# Nanobody mutations against a bacterial iron-only hydrogenase system regulator

The binder covers a largely hydrophobic face of the bacterial iron-only hydrogenase system regulator, formed by several β-strands and bordered by a short helical stretch. All structures and binding outcomes here are computed predictions, and none comes from an experiment.

Target sequence: MDSRVSVISIIIKDEEAAGTVNELLHEFRQYIVGRMGIPYRERKVSIISVVLDAPGDVTSSLSGKLGMIDGVSAKTLTAKM

Starting nanobody: QVQLQESGGGLVQAGGSLRLSCAASGRTDSINVMAWFRQTPGKEREFVAAILFRSDITLYADSVKGRLTISRGNAKNTVSLQMNVLKPDDTAVYYCAAATRSGYELSTYWGQGTQVTVSS

Co-folded model of the target and the binder:
């Protein structure tokens, strides 16, 4: 499957989930070309936008795994090249 | 080690246009992605557009596709956001972001933001 460029916007509403999110991002790190994170200690919410260059099934796997985490929401946008 | 400065914000009537600019300075050789985000009071900062520095591939949020265009600016390490057919819902503080990569080390840098206000 051809590589595509996507952004996953991740909202971590439960700080206890941040470790699990970071472990997943580390597992997929070879596909991550950029990460834009805002540490919201004041609101106890973390917002991370991750840009991937990956085959569609890899992107779907990461997005699906993120969506399974309680206290995390994720939305994926894929570039049309 | 990267500093970002946004410019070009302001007040514009609905249907109008603005062009935002973001200049990166400092240790810019590791910048992989530059992006625009926006934030309205009481809401999370949301992704607007990104450009990958090595390939010039662009990404857009669905809410802005066709109206906003990210591109490389005229100056080195500058990106622009051309904003057309502006709607009151586009009112927000617009933030420039840069993502750097050195090996697997990823860092994020943010500008101070520039206000865009679209009046009806």
């Amino acid at each position: 499957m051809d590589s595509r460029v996507s952004v996953i916007s991740i909202i971590i509403k439960d700080e206890e989930a941040a470790g699990t999110v970071n472990e997943l991002l580390h597992e997929f790190r070879q596909y991550i070309v950029g990460r834009m994170g805002i540490p919201y200690r004041e609101r106890k919410v973390s917002i991370i936008s991750v840009v991937l260059d990956a085959p569609g099934d890899v992107t779907s796997s990461l997005s699906g795994k993120l969506g399974m985490i309680d206290g995390v929401s994720a939305k994926t946008l894929t570039a049309k090249m | 080690q990267v500093q970002l400065q946004e410019s070009g914000g302001g007040l514009v009537q609905a249907g109008g246009s603005l062009r935002l600019s973001c200049a990166a300075s400092g240790r810019t050789d590791s910048i992989n992605v530059m992006a625009w985000f926006r934030q309205t009071p009481g809401k999370e900062r949301e992704f607007v557009a990104a450009i990958l520095f090595r390939s010039d591939i662009t990404l857009y949020a669905d809410s802005v596709k066709g109206r906003l265009t990210i591109s490389r600016g005229n100056a080195k390490n500058t990106v622009s956001l051309q904003m057309n057919v502006l709607k009151p819902d586009d009112t927000a503080v617009y933030y420039c972001a840069a993502a750097t990569r050195s090996g697997y080390e990823l860092s994020t840098y943010w500008g101070q933001g520039t206000q865009v206000t679209v009046s009806s």

Residues are numbered sequentially along each chain, without an antibody numbering scheme. Each step mutates the working design, the best nanobody up to that point, and is compared with it.

## 1. Arg101Tyr

In the model, Arg101Tyr in CDR3 renders the binder less sticky toward the target. Arg101 hydrogen-bonds to the backbone of target Ile32, whereas the tyrosine variant has no reliable pose. A rigid ring may be unable to preserve that bond's geometry.

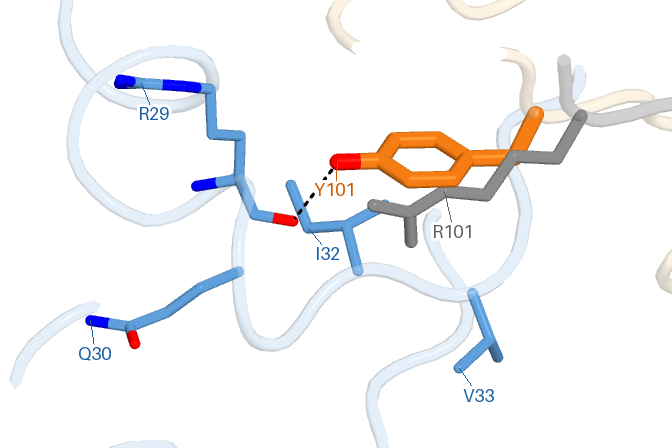
Arg101Tyr near target Arg29, Gln30, Ile32 and Val33, with the old side chain in gray, the new one in orange and target residues in blue. Dashes in these pictures mark polar contacts in a single prediction; the text follows the consensus of the predictions, so the two can differ.

## 2. Leu52Ser

With Leu52Ser in CDR2, the predicted complex seems far more loosely bound. Leu52 rests against target Val5 and Val33, and the serine variant cannot be placed with confidence. A small polar side chain probably leaves these valines poorly covered.

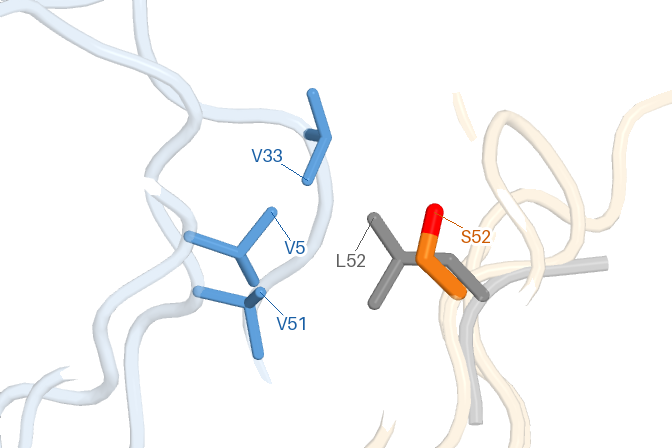
Leu52Ser with target Val5, Val33 and Val51.

## 3. Val33Phe

Per the model, Val33Phe in CDR1 probably impairs recognition of the target. The binder's valine meets the target's own Val33, but with phenylalanine the binding arrangement becomes uncertain. The ring may be too bulky for this close hydrophobic contact.

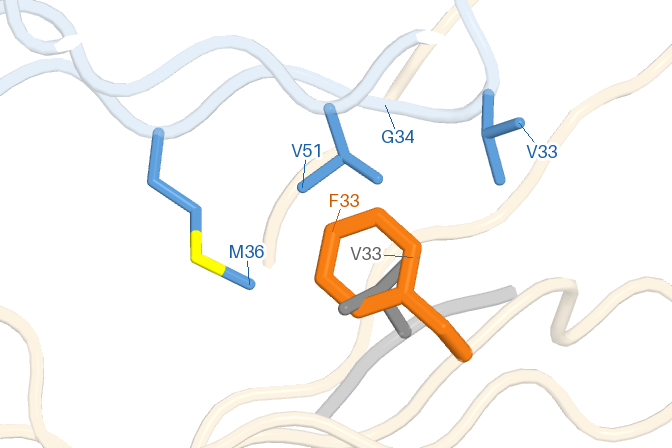
Val33Phe with target Val33, Gly34, Met36 and Val51.

## 4. Leu59Gln

Leu59Gln in CDR2 leaves the nanobody a much weaker predicted binder. Leu59 lies against target Val5, Ser6 and Ala79, while glutamine yields no dependable pose. Its amide likely finds too few hydrogen-bonding partners on this mostly nonpolar patch.

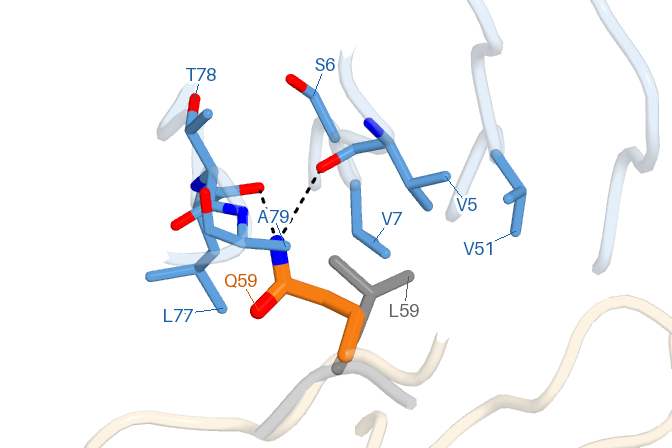
Leu59Gln with target Val5, Ser6, Val7, Leu77 and Ala79.

## 5. Leu59Arg

In terms of predicted binding, Leu59Arg presumably makes the binder inferior to the working design. The model cannot position this variant securely, so nothing can be identified that replaces leucine's contacts with target Val5, Ser6 and Ala79. A long, charged side chain is plausibly costly to bury here.

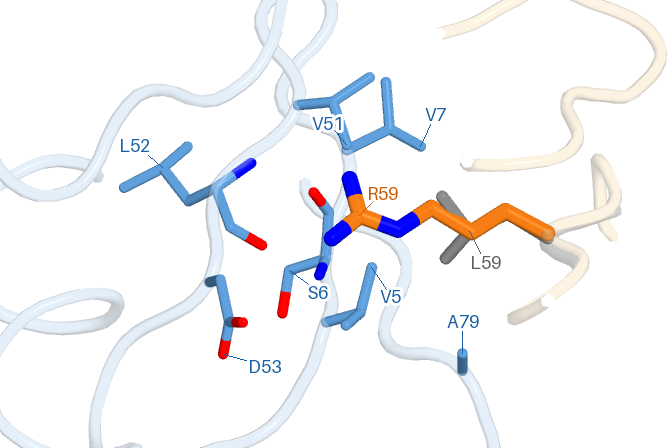
Leu59Arg, laid onto the earlier design's pose, with target Val5, Ser6, Val7, Val51 and Ala79.

## 6. Thr58Tyr

Thr58Tyr in CDR2 is computed to make the binder less sticky. Thr58 only grazes target Ala79, yet the tyrosine variant lacks a trustworthy pose. So marginal a contact does not explain the loss.

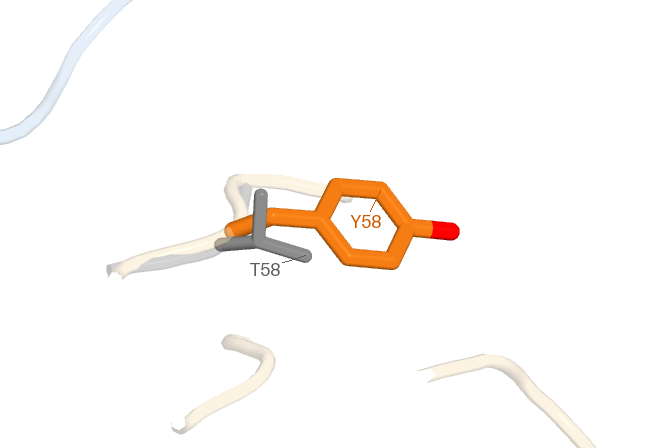
Thr58Tyr, with no target residue close enough to be drawn.

## 7. Leu59Phe

With Leu59Phe, the modelled complex seems more loosely bound. Leucine fits against target Val5, Ser6 and Ala79, whereas phenylalanine leaves the docking unresolved. Hydrophobicity alone appears insufficient, and the ring may exceed the available space.

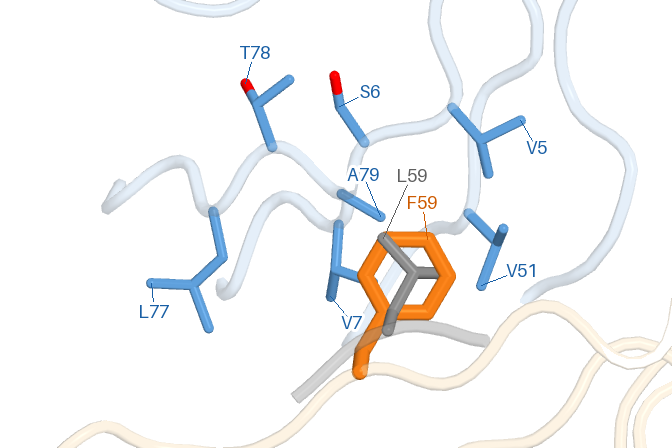
Leu59Phe with target Val5, Ser6, Val7, Leu77 and Ala79.

## 8. Leu106Glu

According to the model, Leu106Glu in CDR3 probably leaves recognition of the target intact. Leu106 contacts target Ile32 and Arg35, while glutamate merely brushes Arg35. Elsewhere, binder Ala35 gains contact with target Met36, and binder Tyr104 loses target Arg29.

These shifts may cancel out, or attraction to Arg35 may offset the lost packing, although no salt bridge appears. The starting nanobody remains the working design.

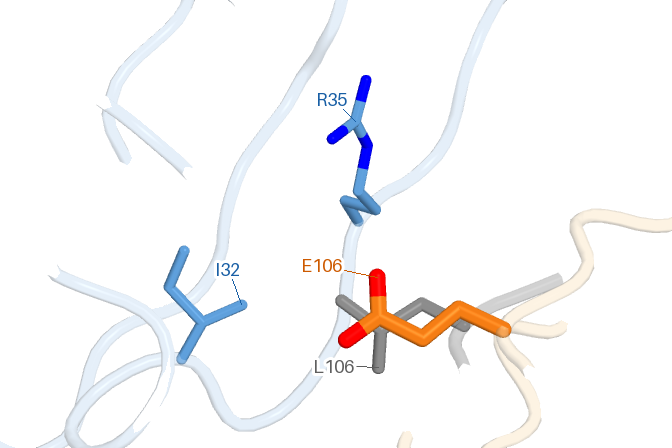
Leu106Glu with target Ile32 and Arg35.

## 9. Leu59Val

Leu59Val leaves the nanobody a stronger predicted binder. Valine keeps the contact with target Ala79 and exchanges Val5 and Ser6 for Val7 and Leu77. Its compact, branched shape seems to suit this hydrophobic patch better than the longer or bulkier side chains do. The mutation is carried forward.

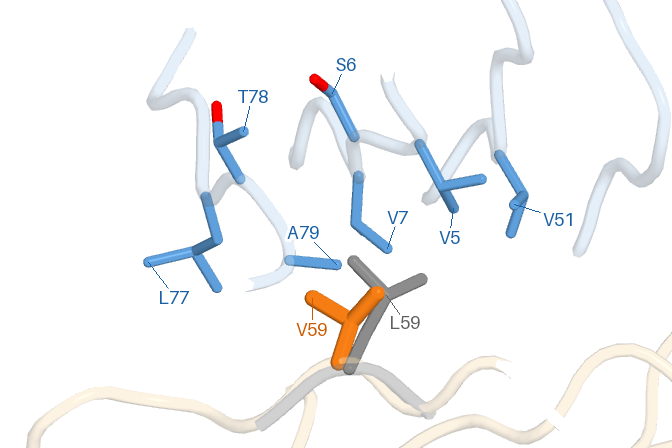
Leu59Val with target Val5, Ser6, Val7, Leu77 and Ala79.

## 10. Val59Ala

For predicted binding, Val59Ala presumably makes the binder far inferior to the working design. Valine nestles against target Val7, Leu77 and Ala79, whereas alanine scarcely reaches Val7 and Ala79 and loses Leu77. A lone methyl group likely underfills the site, so Val59 stays.

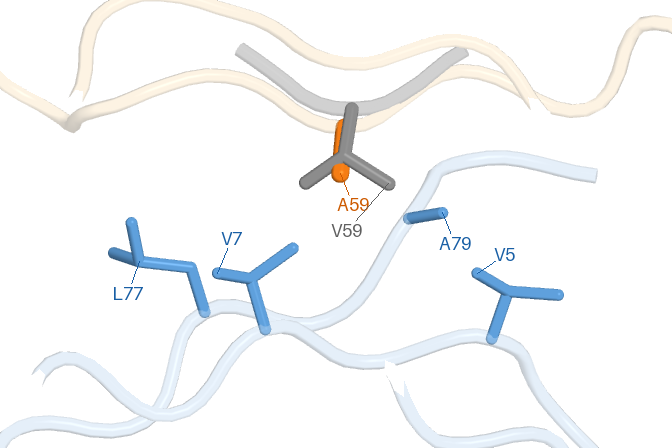
Val59Ala with target Val5, Val7, Leu77 and Ala79.

## 11. Leu106Phe

In the prediction, Leu106Phe renders the binder stickier toward the target. Phenylalanine retains leucine's contacts with target Ile32 and Arg35 and adds Gly34. Glycine has no side chain, so a flat ring may settle close to the backbone there, a gain that neither leucine nor glutamate offers. Phe106 joins Val59 in the working design.

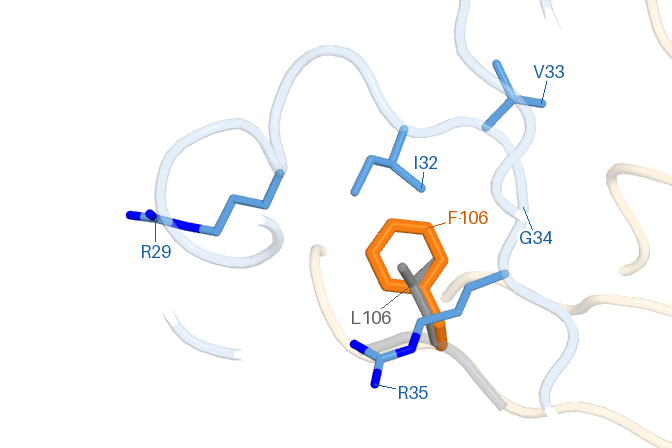
Leu106Phe with target Arg29, Ile32, Val33, Gly34 and Arg35.

## 12. Thr108Asp

With Thr108Asp in CDR3, the computed complex seems more tightly bound. In the working design, Thr108 touches target Met36 and hydrogen-bonds to the backbone of Arg35 and Gly37. Aspartate keeps the Met36 contact and the Gly37 bond but gives up the bond to Arg35. Binder Ala35 gains contact with target Met36, while framework Trp110 loses its own bond to target Gly37.

These contacts do not clearly account for the gain, though a negative charge near target Arg35 could help. Asp108 is carried forward.

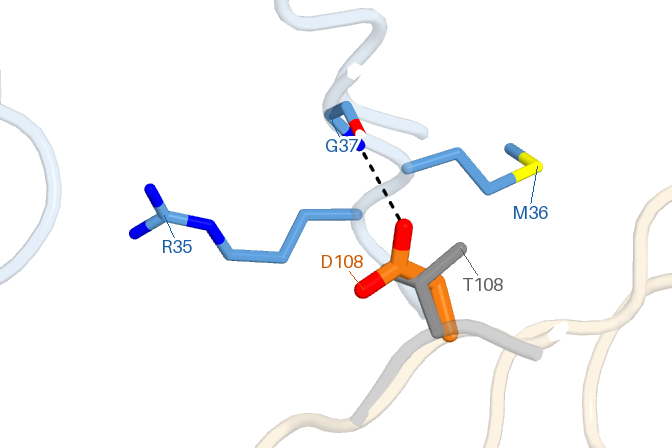
Thr108Asp with target Arg35, Met36 and Gly37.

## 13. Leu52Phe

Per the model, Leu52Phe probably impairs recognition severely. Leu52 now sits against target Val5 and Val51, and the phenylalanine variant has no convincing pose. Taken with the serine result, this suggests a site that needs hydrophobic bulk but has little room for a ring.

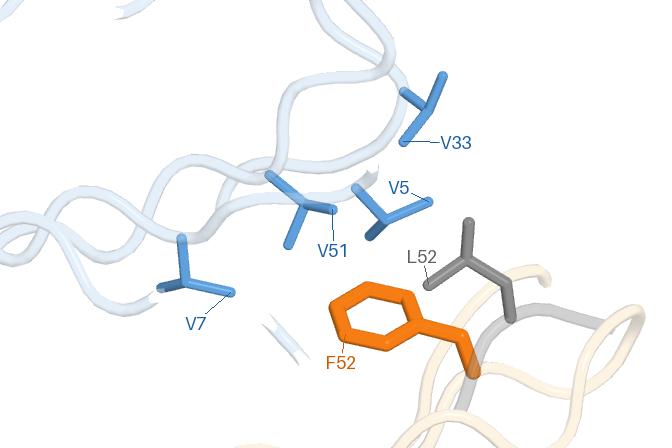
Leu52Phe with target Val5, Val7, Val33 and Val51.

## 14. Arg101Tyr

Made on the current working design, Arg101Tyr leaves the nanobody a weaker predicted binder. The hydrogen bond to the backbone of target Ile32 disappears, and tyrosine forms no lasting contact. Binder Tyr104 also lets go of target Arg29 and Gln30, although binder Phe106 picks up target Val33. Arginine may therefore help hold this part of CDR3 against the helical edge, consistent with step 1.

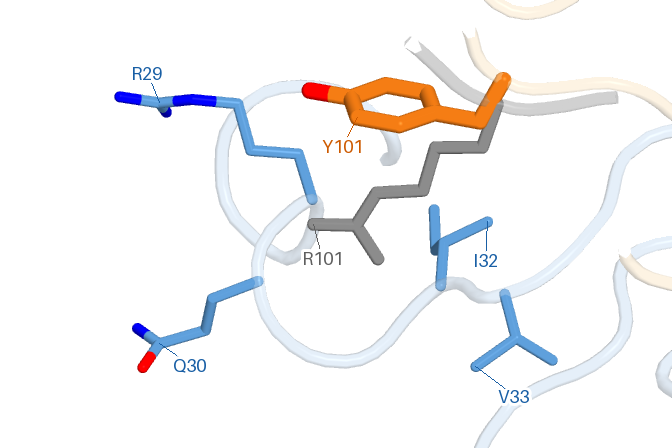
Arg101Tyr with target Arg29, Gln30, Ile32 and Val33.

## 15. Ala99Asn

In modelled binding, Ala99Asn in CDR3 presumably makes the binder far inferior to the working design. Asparagine keeps alanine's contacts with target Gly34 and Met36, and both touches Arg35 and hydrogen-bonds to its backbone. Binder Phe106 also reaches target Val33.

In CDR1, however, Asn32 loses its packing against target Val33, and binder Val33 loses target Val51. The larger polar side chain may wedge CDR1 away, at a cost the new bond cannot repay.

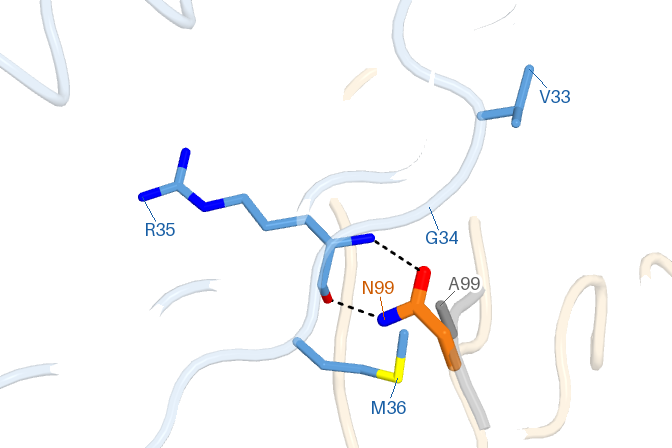
Ala99Asn with target Val33, Gly34, Arg35 and Met36.

## 16. Phe106Ile

Phe106Ile is predicted to render the binder less sticky. Isoleucine touches the same target residues, Ile32, Gly34 and Arg35, so reaching Gly34 is not sufficient in itself. Binder Asn32 loses its packing against target Val33, and binder Ala99 loses target Met36. A branched side chain may seat the neighbouring loops less well than a flat ring, and Phe106 is retained.

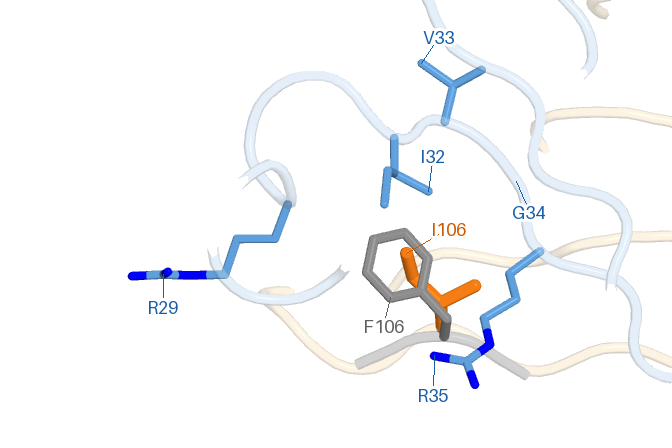
Phe106Ile with target Arg29, Ile32, Val33, Gly34 and Arg35.

## The resulting design

The best design combines Leu59Val, Leu106Phe and Thr108Asp. It is predicted to bind far better than the starting nanobody, with moderate confidence in the modelled interface.

Final sequence: QVQLQESGGGLVQAGGSLRLSCAASGRTDSINVMAWFRQTPGKEREFVAAILFRSDITVYADSVKGRLTISRGNAKNTVSLQMNVLKPDDTAVYYCAAATRSGYEFSDYWGQGTQVTVSS

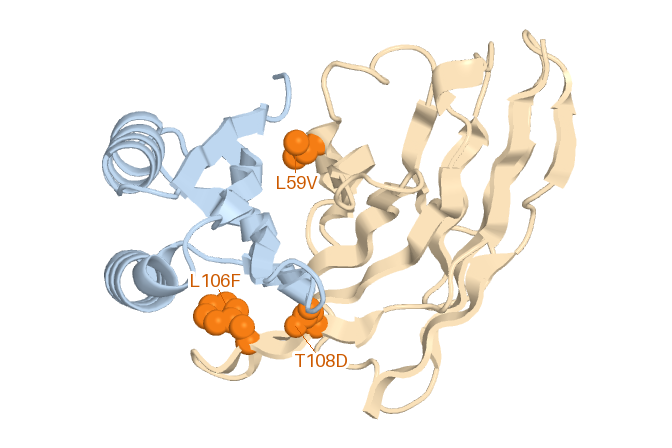
The whole final complex, with the target in pale blue, the binder in pale orange and side chains that differ from the start as orange spheres.

## What the target wants from a binder

On the hydrophobic sheet, the predictions favor aliphatic side chains of closely matched size. These are valine at binder position 59 against target Val7, Leu77 and Ala79, leucine at 52 against target Val5 and Val51, and valine at 33 against target Val33 and Val51. Framework Phe37 and Phe47 also cover this sheet, though neither is varied here.

Along the target's stretch from Ile32 to Gly37, the predictions favor a small alanine at binder position 99, a flat phenylalanine at 106 and aspartate at 108. Arg101 is preferred over tyrosine and, like Asn32 and Asp108, hydrogen-bonds to the target backbone.

The models disfavor aromatic rings at binder positions 33, 52, 58 and 59, undersized residues at 52 and 59, and glutamine or arginine at 59. They also argue against asparagine at 99, where an added hydrogen bond comes with lost packing nearby.